# Nanobody substitutions against a Nocardioides acyl carrier protein

Target, an acyl carrier protein from Nocardioides: MTENGRERIERILVQEWSELLPEATVEPSSNIFALGAHSLMIGRIASRCRARHGIDLEFAAFFELPVIRDLARSAAERAAAS

Starting nanobody (VHH): EVQLVESGGGVVQPGGSLRLSCAASGSISSNNVTAWYRQAPGKQRELVALIFDENLIWSADSVKGRFTISRVNAKDTVYLQMNSLRPEDTALYYCYMKDIRPGSVDKYWGQGTLVTVSS

The predicted pose of the binder on its target:
């Protein structure tokens, strides 16, 4: 469950960031600030994750865990603990 | 090693203003996010506002429009301007800094400065 959930959230984040940054190569190892993310994009990603995929991500989490894989792992662990 | 020292806390009436300052012992670089957290008695510490650069500024909905975070890199200082203060803003306010480079684990907390809003 947790490993499957982590992989799902990771793919979703890569997909959603790729849509907002079409000229960037987005991978699970990507740091979103190195890709040029700004606060409006982060807000959109958080909103889309909730609306499209049922994933709740706080704005602060993106700054605490800027690498997509790390954020996905943390989000999966939080969901499993609840 | 970076040390963060907050100042500017105090007692103020509802509707009043305070300006918090956070002095860093080292240079605040483009790789650091800086933020203010607060903790009210019996509650969890919560993020109030953060700044990475002029295009990456965020504040919590509970303080939006009332609190403004800013940073002056030449002074290695982060500020929180707090206007229209309410009793629910009473808390210990902490300065926070985190290096966001891949692989970095560096993060720093200040000791906190107390803000009390009471009539």
């Amino acid at each position: 469950m947790t490993e499957n959930g982590r992989e799902r959230i990771e793919r979703i984040l890569v997909q959603e960031w790729s849509e907002l940054l079409p000229e960037a190569t987005v991978e699970p190892s990507s740091n979103i600030f190195a890709l040029g993310a700004h606060s409006l994009m982060i807000g959109r990603i958080a909103s889309r994750c909730r609306a499209r995929h049922g994933i709740d991500l706080e704005f602060a989490a993106f700054f605490e865990l800027p690498v997509i894989r790390d954020l996905a792992r943390s989000a999966a662990e939080r969901a499993a603990a609840s | 090693e970076v040390q963060l020292v907050e100042s500017g806390g105090g007692v103020v009436q509802p509707g009043g203003s305070l300006r918090l300052s956070c002095a860093a012992s080292g240079s605040i670089s483009s790789n650091n996010v800086t933020a203010w957290y607060r903790q009210a008695p019996g509650k969890q510490r919560e993020l109030v506002a953060l700044i990475f650069d002029e295009n990456l500024i965020w504040s919590a909905d509970s303080v939006k429009g009332r609190f403004t975070i800013s940073r002056v890199n030449a002074k290695d200082t982060v500020y929180l301007q707090m206007n229209s203060l309410r009793p629910e803003d009473t808390a210990l306010y902490y300065c926070y800094m985190k290096d966001i480079r891949p692989g970095s684990v560096d993060k720093y907390w200040g000791q906190g400065t107390l803000v009390t809003v009471s009539s």

The target site comprised Phe33, Ala34, Ser39, Leu40, Ile42, Phe59, Ala60, Phe63 and Glu64 in helices, and Ala37, His38 and Pro66 in loops. Residues are numbered sequentially along each chain, without an antibody numbering scheme. All structures and binding outcomes here were computed, not measured.

Each variant was built on, and compared with, the current lead, meaning the best design so far. At first this was the starting nanobody, which could not be placed reliably on the target.

## Leu56Arg

Leu56Arg, in CDR2, outperformed the starting design in silico and became the current lead. The nanobody now adopted a well-defined pose, with Arg56 against target His38. A longer side chain with a polar tip may have suited this loop residue better than leucine did.

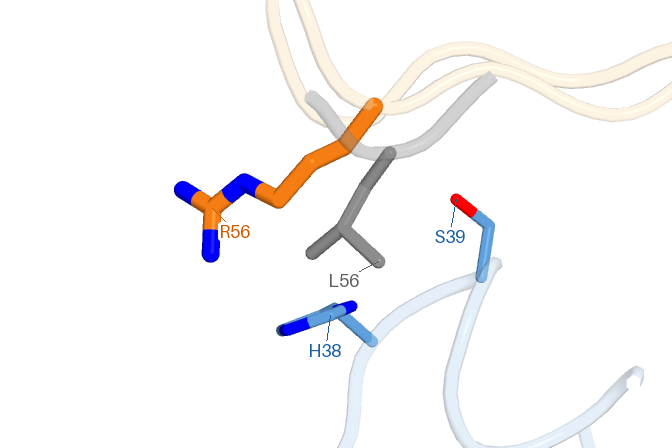
Leu56Arg near target His38 and Ser39, with the old binder laid onto the new pose; close-ups show the old side chain gray, the new orange and target residues blue. Each close-up shows one of several predicted models, with close polar atoms joined by dashes; the discussion ignores those that don't recur across predictions.

## Glu54Asp

The predicted effect of Glu54Asp, also in CDR2, was negative, and the variant was dropped. Glu54 had made no consistent contact with the target, yet shortening it left the pose uncertain. The contacts did not explain this result.

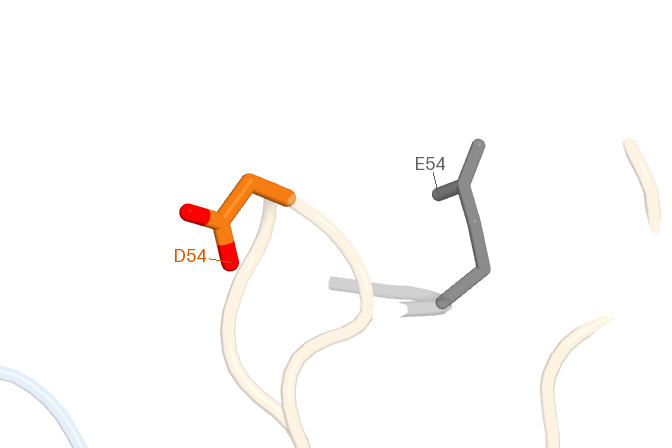
Glu54Asp laid onto the earlier pose, with no target residue close enough to draw.

## Phe52Glu

Phe52Glu, in CDR2, performed about level with the current lead in silico and was not adopted. Phe52 had touched target Phe33, His38 and Ser39. Glutamate gave up Phe33, kept the other two, and hydrogen-bonded to the side chain and backbone of Ser39.

Elsewhere, binder Tyr96 and Lys107 replaced Tyr37 as polar partners of target Glu64, while binder Ile57 lost its backbone hydrogen bond to target Ser39. Gains and losses apparently balanced.

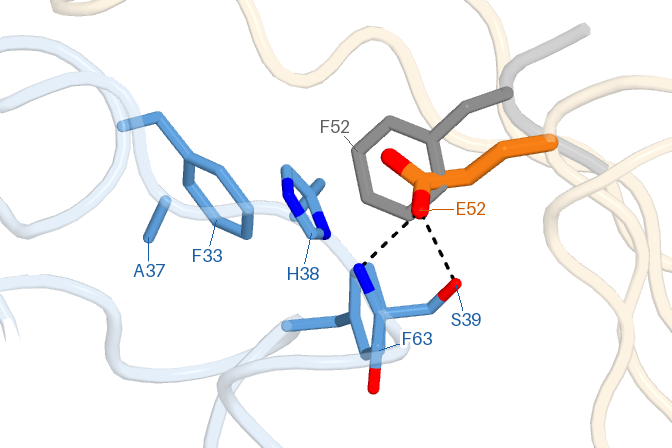
Phe52Glu with target Phe33, Ala37, His38, Ser39 and Phe63.

## Trp58Tyr

With Trp58Tyr in CDR2, the predicted effect was strongly negative, so tryptophan stayed. Its indole had rested against target Phe59, whereas tyrosine yielded no dependable pose. A smaller ring may have offered too little surface, despite being aromatic.

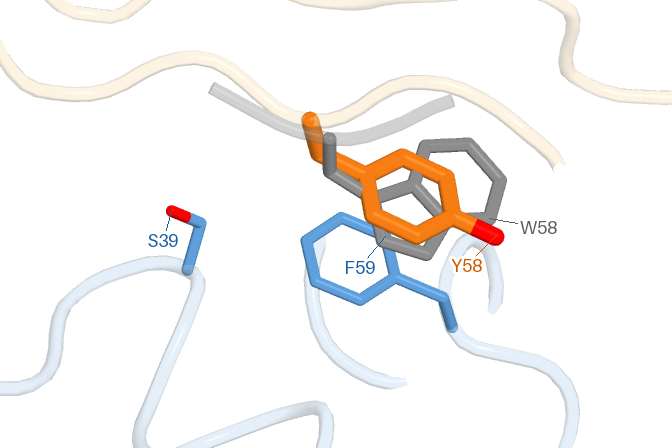
Trp58Tyr beside target Ser39 and Phe59.

## Val33Thr

Val33Thr, in CDR1, underperformed in silico and was set aside. Valine had contacted target Phe63, and with threonine the placement became unreliable. The two residues have similar shapes, so the likely problem was a hydroxyl replacing a methyl beside a nonpolar ring.

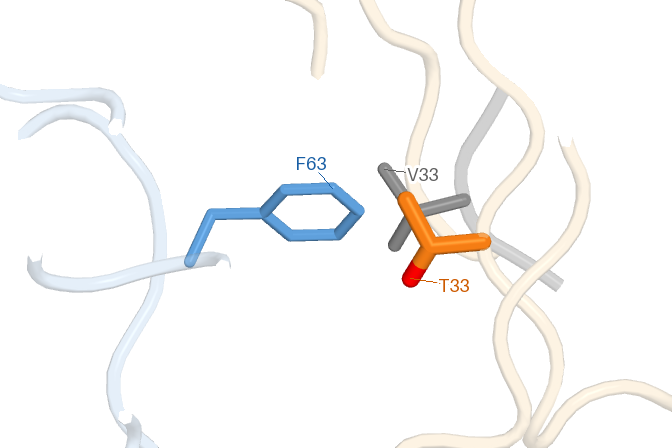
Val33Thr next to target Phe63.

## Val33Ile

Val33Ile had an essentially neutral predicted effect, and valine remained. Isoleucine kept the contact with target Phe63 and also reached target Phe33, while binder Ala35 met Phe63. The position had room for another carbon, but more contact did not mean a better design.

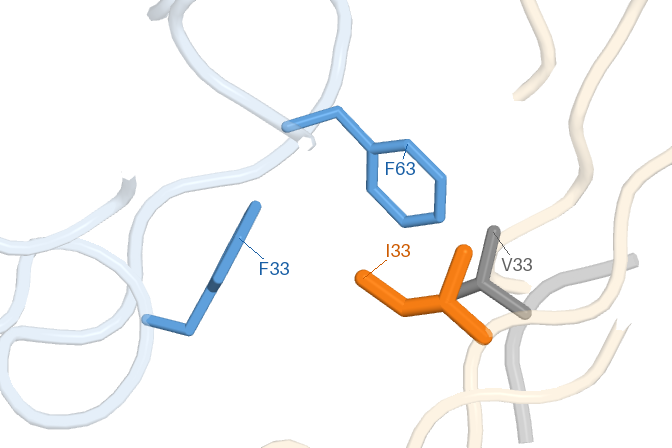
Val33Ile with target Phe33 and Phe63.

## Trp58Met

Trp58Met underperformed the current lead by a wide margin in silico and was discarded. Without the indole against target Phe59, the pose again became uncertain. Neither a flexible hydrophobic chain nor a smaller ring had replaced tryptophan, suggesting that its broad, rigid face mattered.

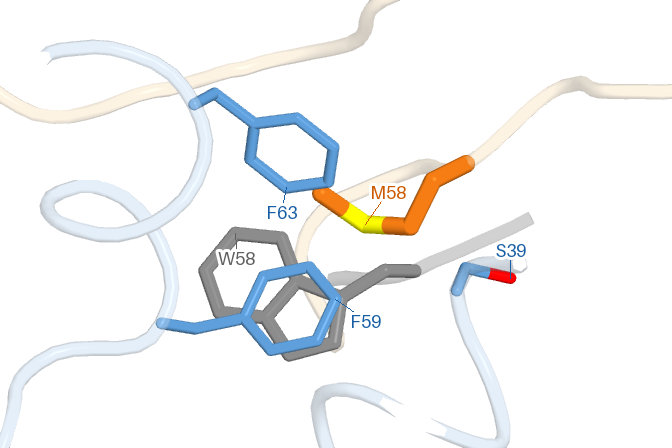
Trp58Met near target Ser39, Phe59 and Phe63.

## Phe52Arg

For Phe52Arg the predicted effect was sharply negative, and phenylalanine was retained. The ring had lain against target Phe33, His38 and Ser39, but arginine gave no trustworthy placement. Since glutamate had been tolerated, charge as such was an insufficient explanation; arginine's length or positive sign may have fitted poorly.

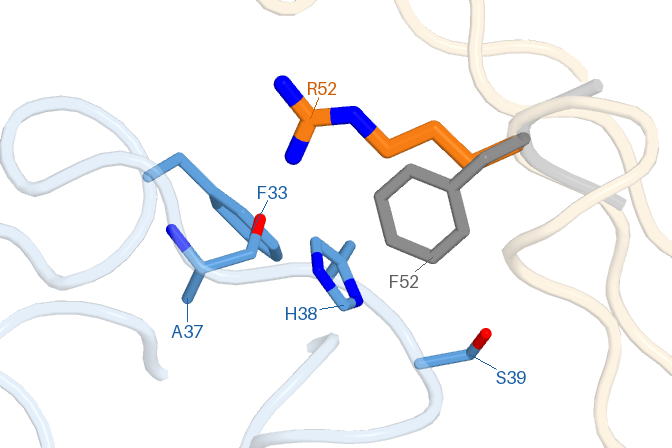
Phe52Arg laid onto the earlier pose, by target Phe33, Ala37, His38 and Ser39.

## Arg56Asn

Arg56Asn underperformed in silico and was not kept. Arginine had touched target His38, whereas asparagine, like the original leucine, left the pose unresolved. Polarity alone was evidently not enough, and both shorter residues may have lacked the necessary reach.

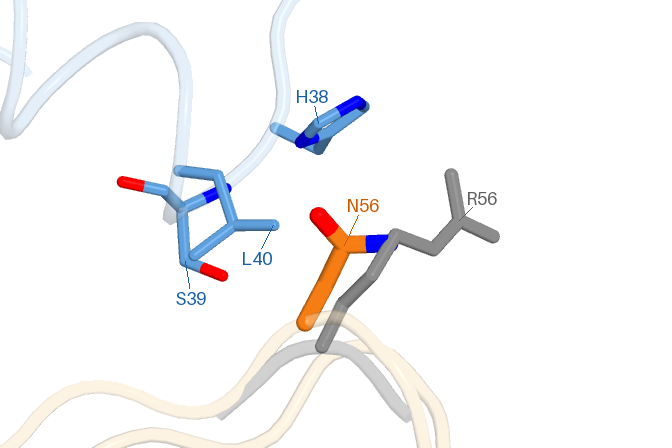
Arg56Asn laid onto the earlier pose, by target His38, Ser39 and Leu40.

## Leu50Val

Leu50Val, in CDR2, greatly outperformed the current lead in silico and took its place, carrying Arg56 along. Valine touched target Phe59 and Phe63, just as leucine had, and the changes lay around it. Binder Ala35 and framework Leu47 gained contact with target Phe63, binder Lys98 lost it, and Arg56 formed a hydrogen bond to target His38. The smaller side chain plausibly let its neighbors settle closer to the target.

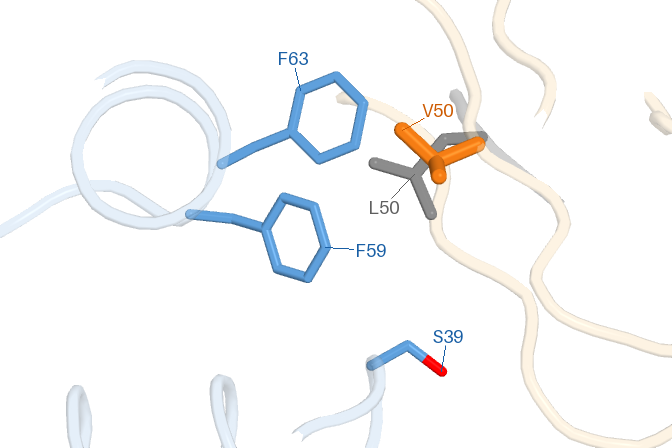
Leu50Val with target Ser39, Phe59 and Phe63.

## Tyr96Leu

In CDR3, Tyr96Leu made little predicted difference, so tyrosine stayed. Leucine preserved the contact with target Phe63, which binder Lys98 also touched again, and binder Phe52 reached target Phe59. Nonpolar bulk seemed sufficient here, without a ring or hydroxyl.

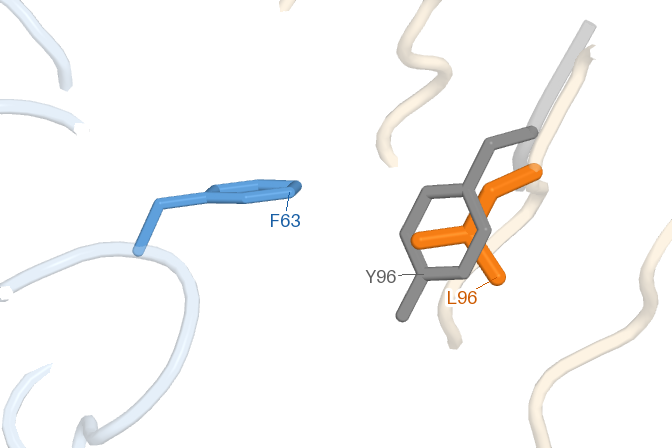
Tyr96Leu beside target Phe63.

## Arg56His

The predicted effect of Arg56His was positive, and this variant, retaining Val50, became the current lead. Histidine touched target His38 and Leu40 as arginine had, but without the hydrogen bond to His38, which was therefore dispensable. New contacts joined binder Tyr37 to target Phe63, binder Phe52 to target Phe59, and binder Lys98 to target Phe33. The flat imidazole may have supplied enough reach while allowing a snugger overall fit.

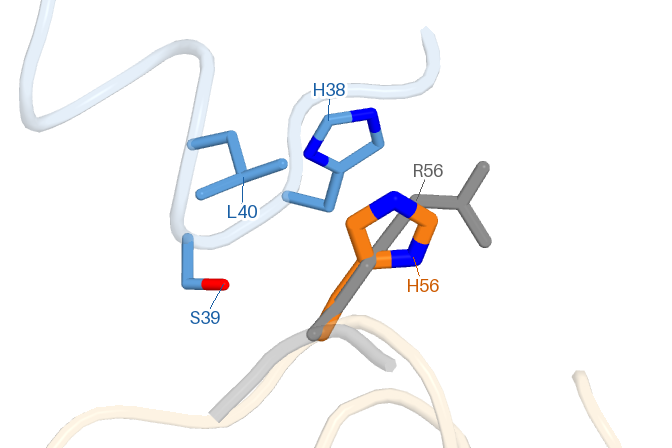
Arg56His with target His38, Ser39 and Leu40.

## Val50Phe

Val50Phe underperformed severely in silico, and valine was kept. It had sat against target Phe59 and Phe63, whereas phenylalanine produced no reliable pose. The series of valine, leucine and phenylalanine suggested a tight space in which extra bulk held the surfaces apart.

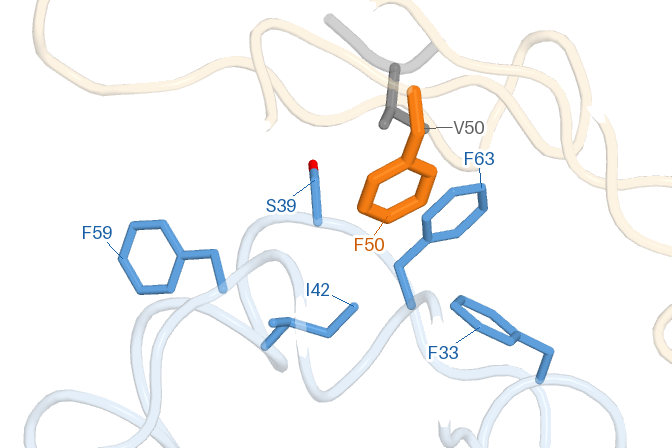
Val50Phe among target Phe33, Ser39, Ile42, Phe59 and Phe63.

## Phe52Asp

Phe52Asp had a large negative predicted effect and was not carried forward. Aspartate hydrogen-bonded to the side chain and backbone of target Ser39, but surrendered the ring's packing against target Phe33, His38, Ser39 and Phe59. Binder Ala35 and Tyr37 lost target Phe63, and binder Tyr96 replaced Tyr37 in bonding to target Glu64.

The longer glutamate had preserved some packing, which may explain why it fared better, although it was tested on an earlier lead.

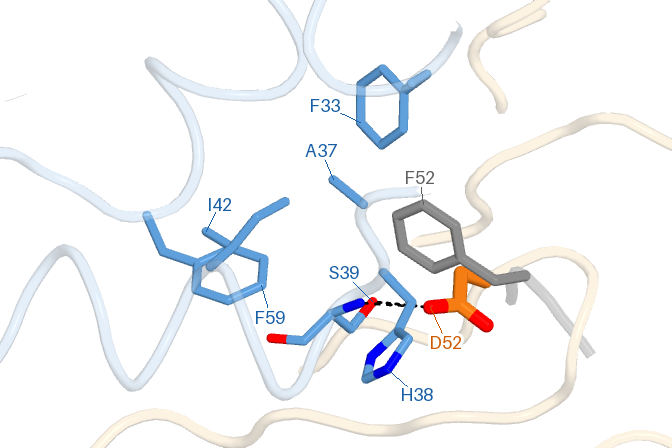
Phe52Asp with target Phe33, Ala37, His38, Ser39, Ile42 and Phe59.

## Phe52Pro

In silico, Phe52Pro underperformed heavily and was abandoned. The nanobody took a different pose, with proline touching target Phe33 and Phe63 but no longer His38, Ser39 or Phe59. Its short reach and constrained backbone may both have disfavored the earlier arrangement.

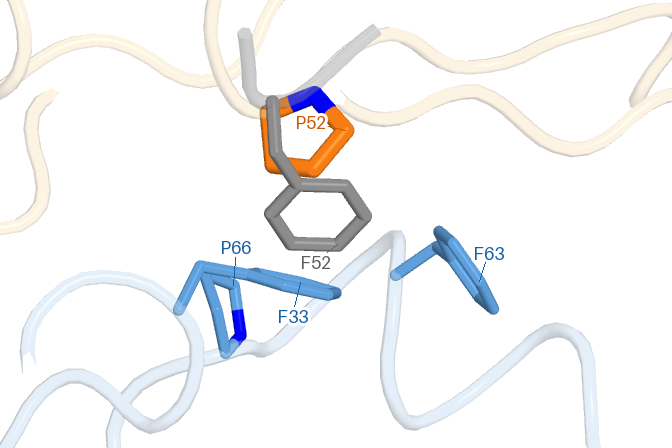
Phe52Pro with the old binder laid onto the new pose, near target Phe33, Phe63 and Pro66.

## Tyr96Ser

Tyr96Ser had a negative predicted effect, leaving the current lead unchanged. Unlike tyrosine or leucine, serine made no lasting contact with target Phe63 or any other target residue. Binder Tyr37 also lost Phe63, and binder Lys98 lost target Phe33. A new salt bridge between binder Lys107 and target Glu64 apparently could not offset the missing packing.

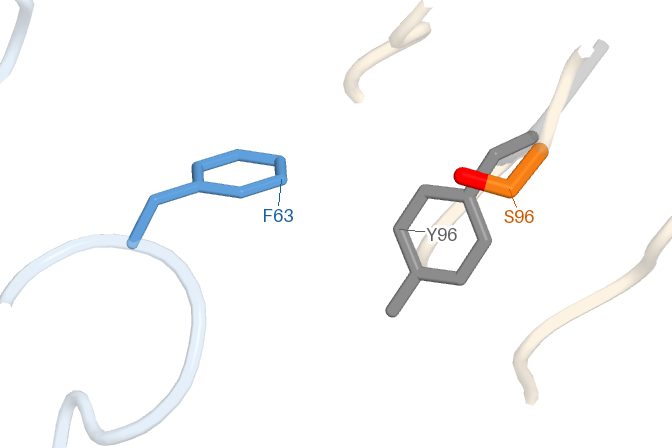
Tyr96Ser near target Phe63.

## Ile100Leu

Ile100Leu, in CDR3, roughly matched the current lead in silico and was not taken up. Both isomers touched target Phe33. Binder Phe52 lost target Phe59 and binder Pro102 lost target Ala34, at no evident cost, so the branching of this side chain seemed unimportant.

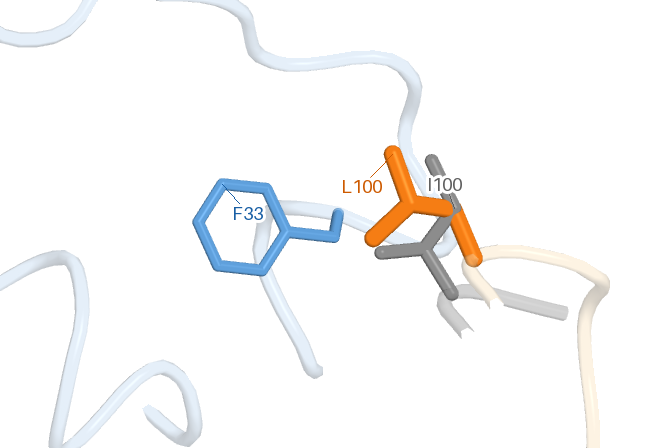
Ile100Leu beside target Phe33.

## The resulting design

The best design overall was Leu50Val+Leu56His. It far outperformed the starting nanobody in silico, and its interface was predicted with confidence.

Final sequence: EVQLVESGGGVVQPGGSLRLSCAASGSISSNNVTAWYRQAPGKQRELVAVIFDENHIWSADSVKGRFTISRVNAKDTVYLQMNSLRPEDTALYYCYMKDIRPGSVDKYWGQGTLVTVSS

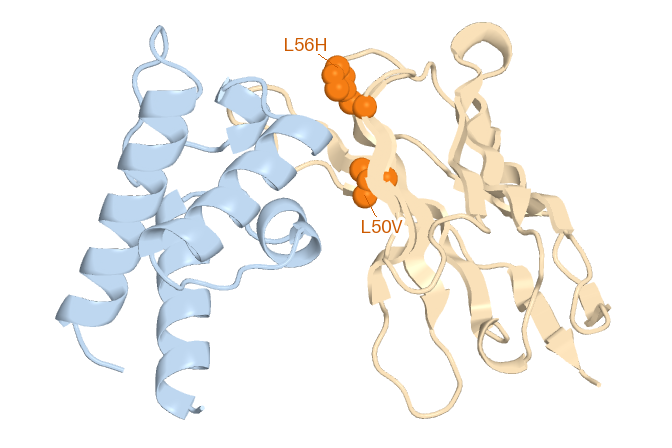
The final complex, with the target pale blue, the binder pale orange and the side chains changed by Leu50Val+Leu56His as orange spheres.

## What this target wants from a binder

The predictions favored close, largely nonpolar packing around three target phenylalanines. Target Phe63 was met by binder Val33, Ala35, Tyr37, Leu47, Val50 and Tyr96. Target Phe59 was covered by binder Leu47, Val50, Phe52 and Trp58, and target Phe33 by binder Phe52, Lys98 and Ile100. Hydrogen bonds ran from binder Tyr37 to target Glu64, from the binder Ile57 backbone to target Ser39, and from binder Lys98 to the target Phe63 backbone.

On the binder, the predictions preferred small valine at 50, tryptophan at 58, and histidine, ahead of arginine, at 56, facing target His38 and Leu40. Hydrophobic alternatives were tolerated at 33 (valine or isoleucine), 96 (tyrosine or leucine) and 100 (isoleucine or leucine). Phenylalanine suited 52, where only glutamate matched it, in an earlier lead.

The predictions argued against bulk at 50, smaller replacements at 58, threonine at 33, serine at 96, leucine or asparagine at 56, and arginine, aspartate or proline at 52. They also favored glutamate over aspartate at 54, for no visible reason. New hydrogen bonds or salt bridges never produced a predicted improvement when they came at the expense of packing without replacing it.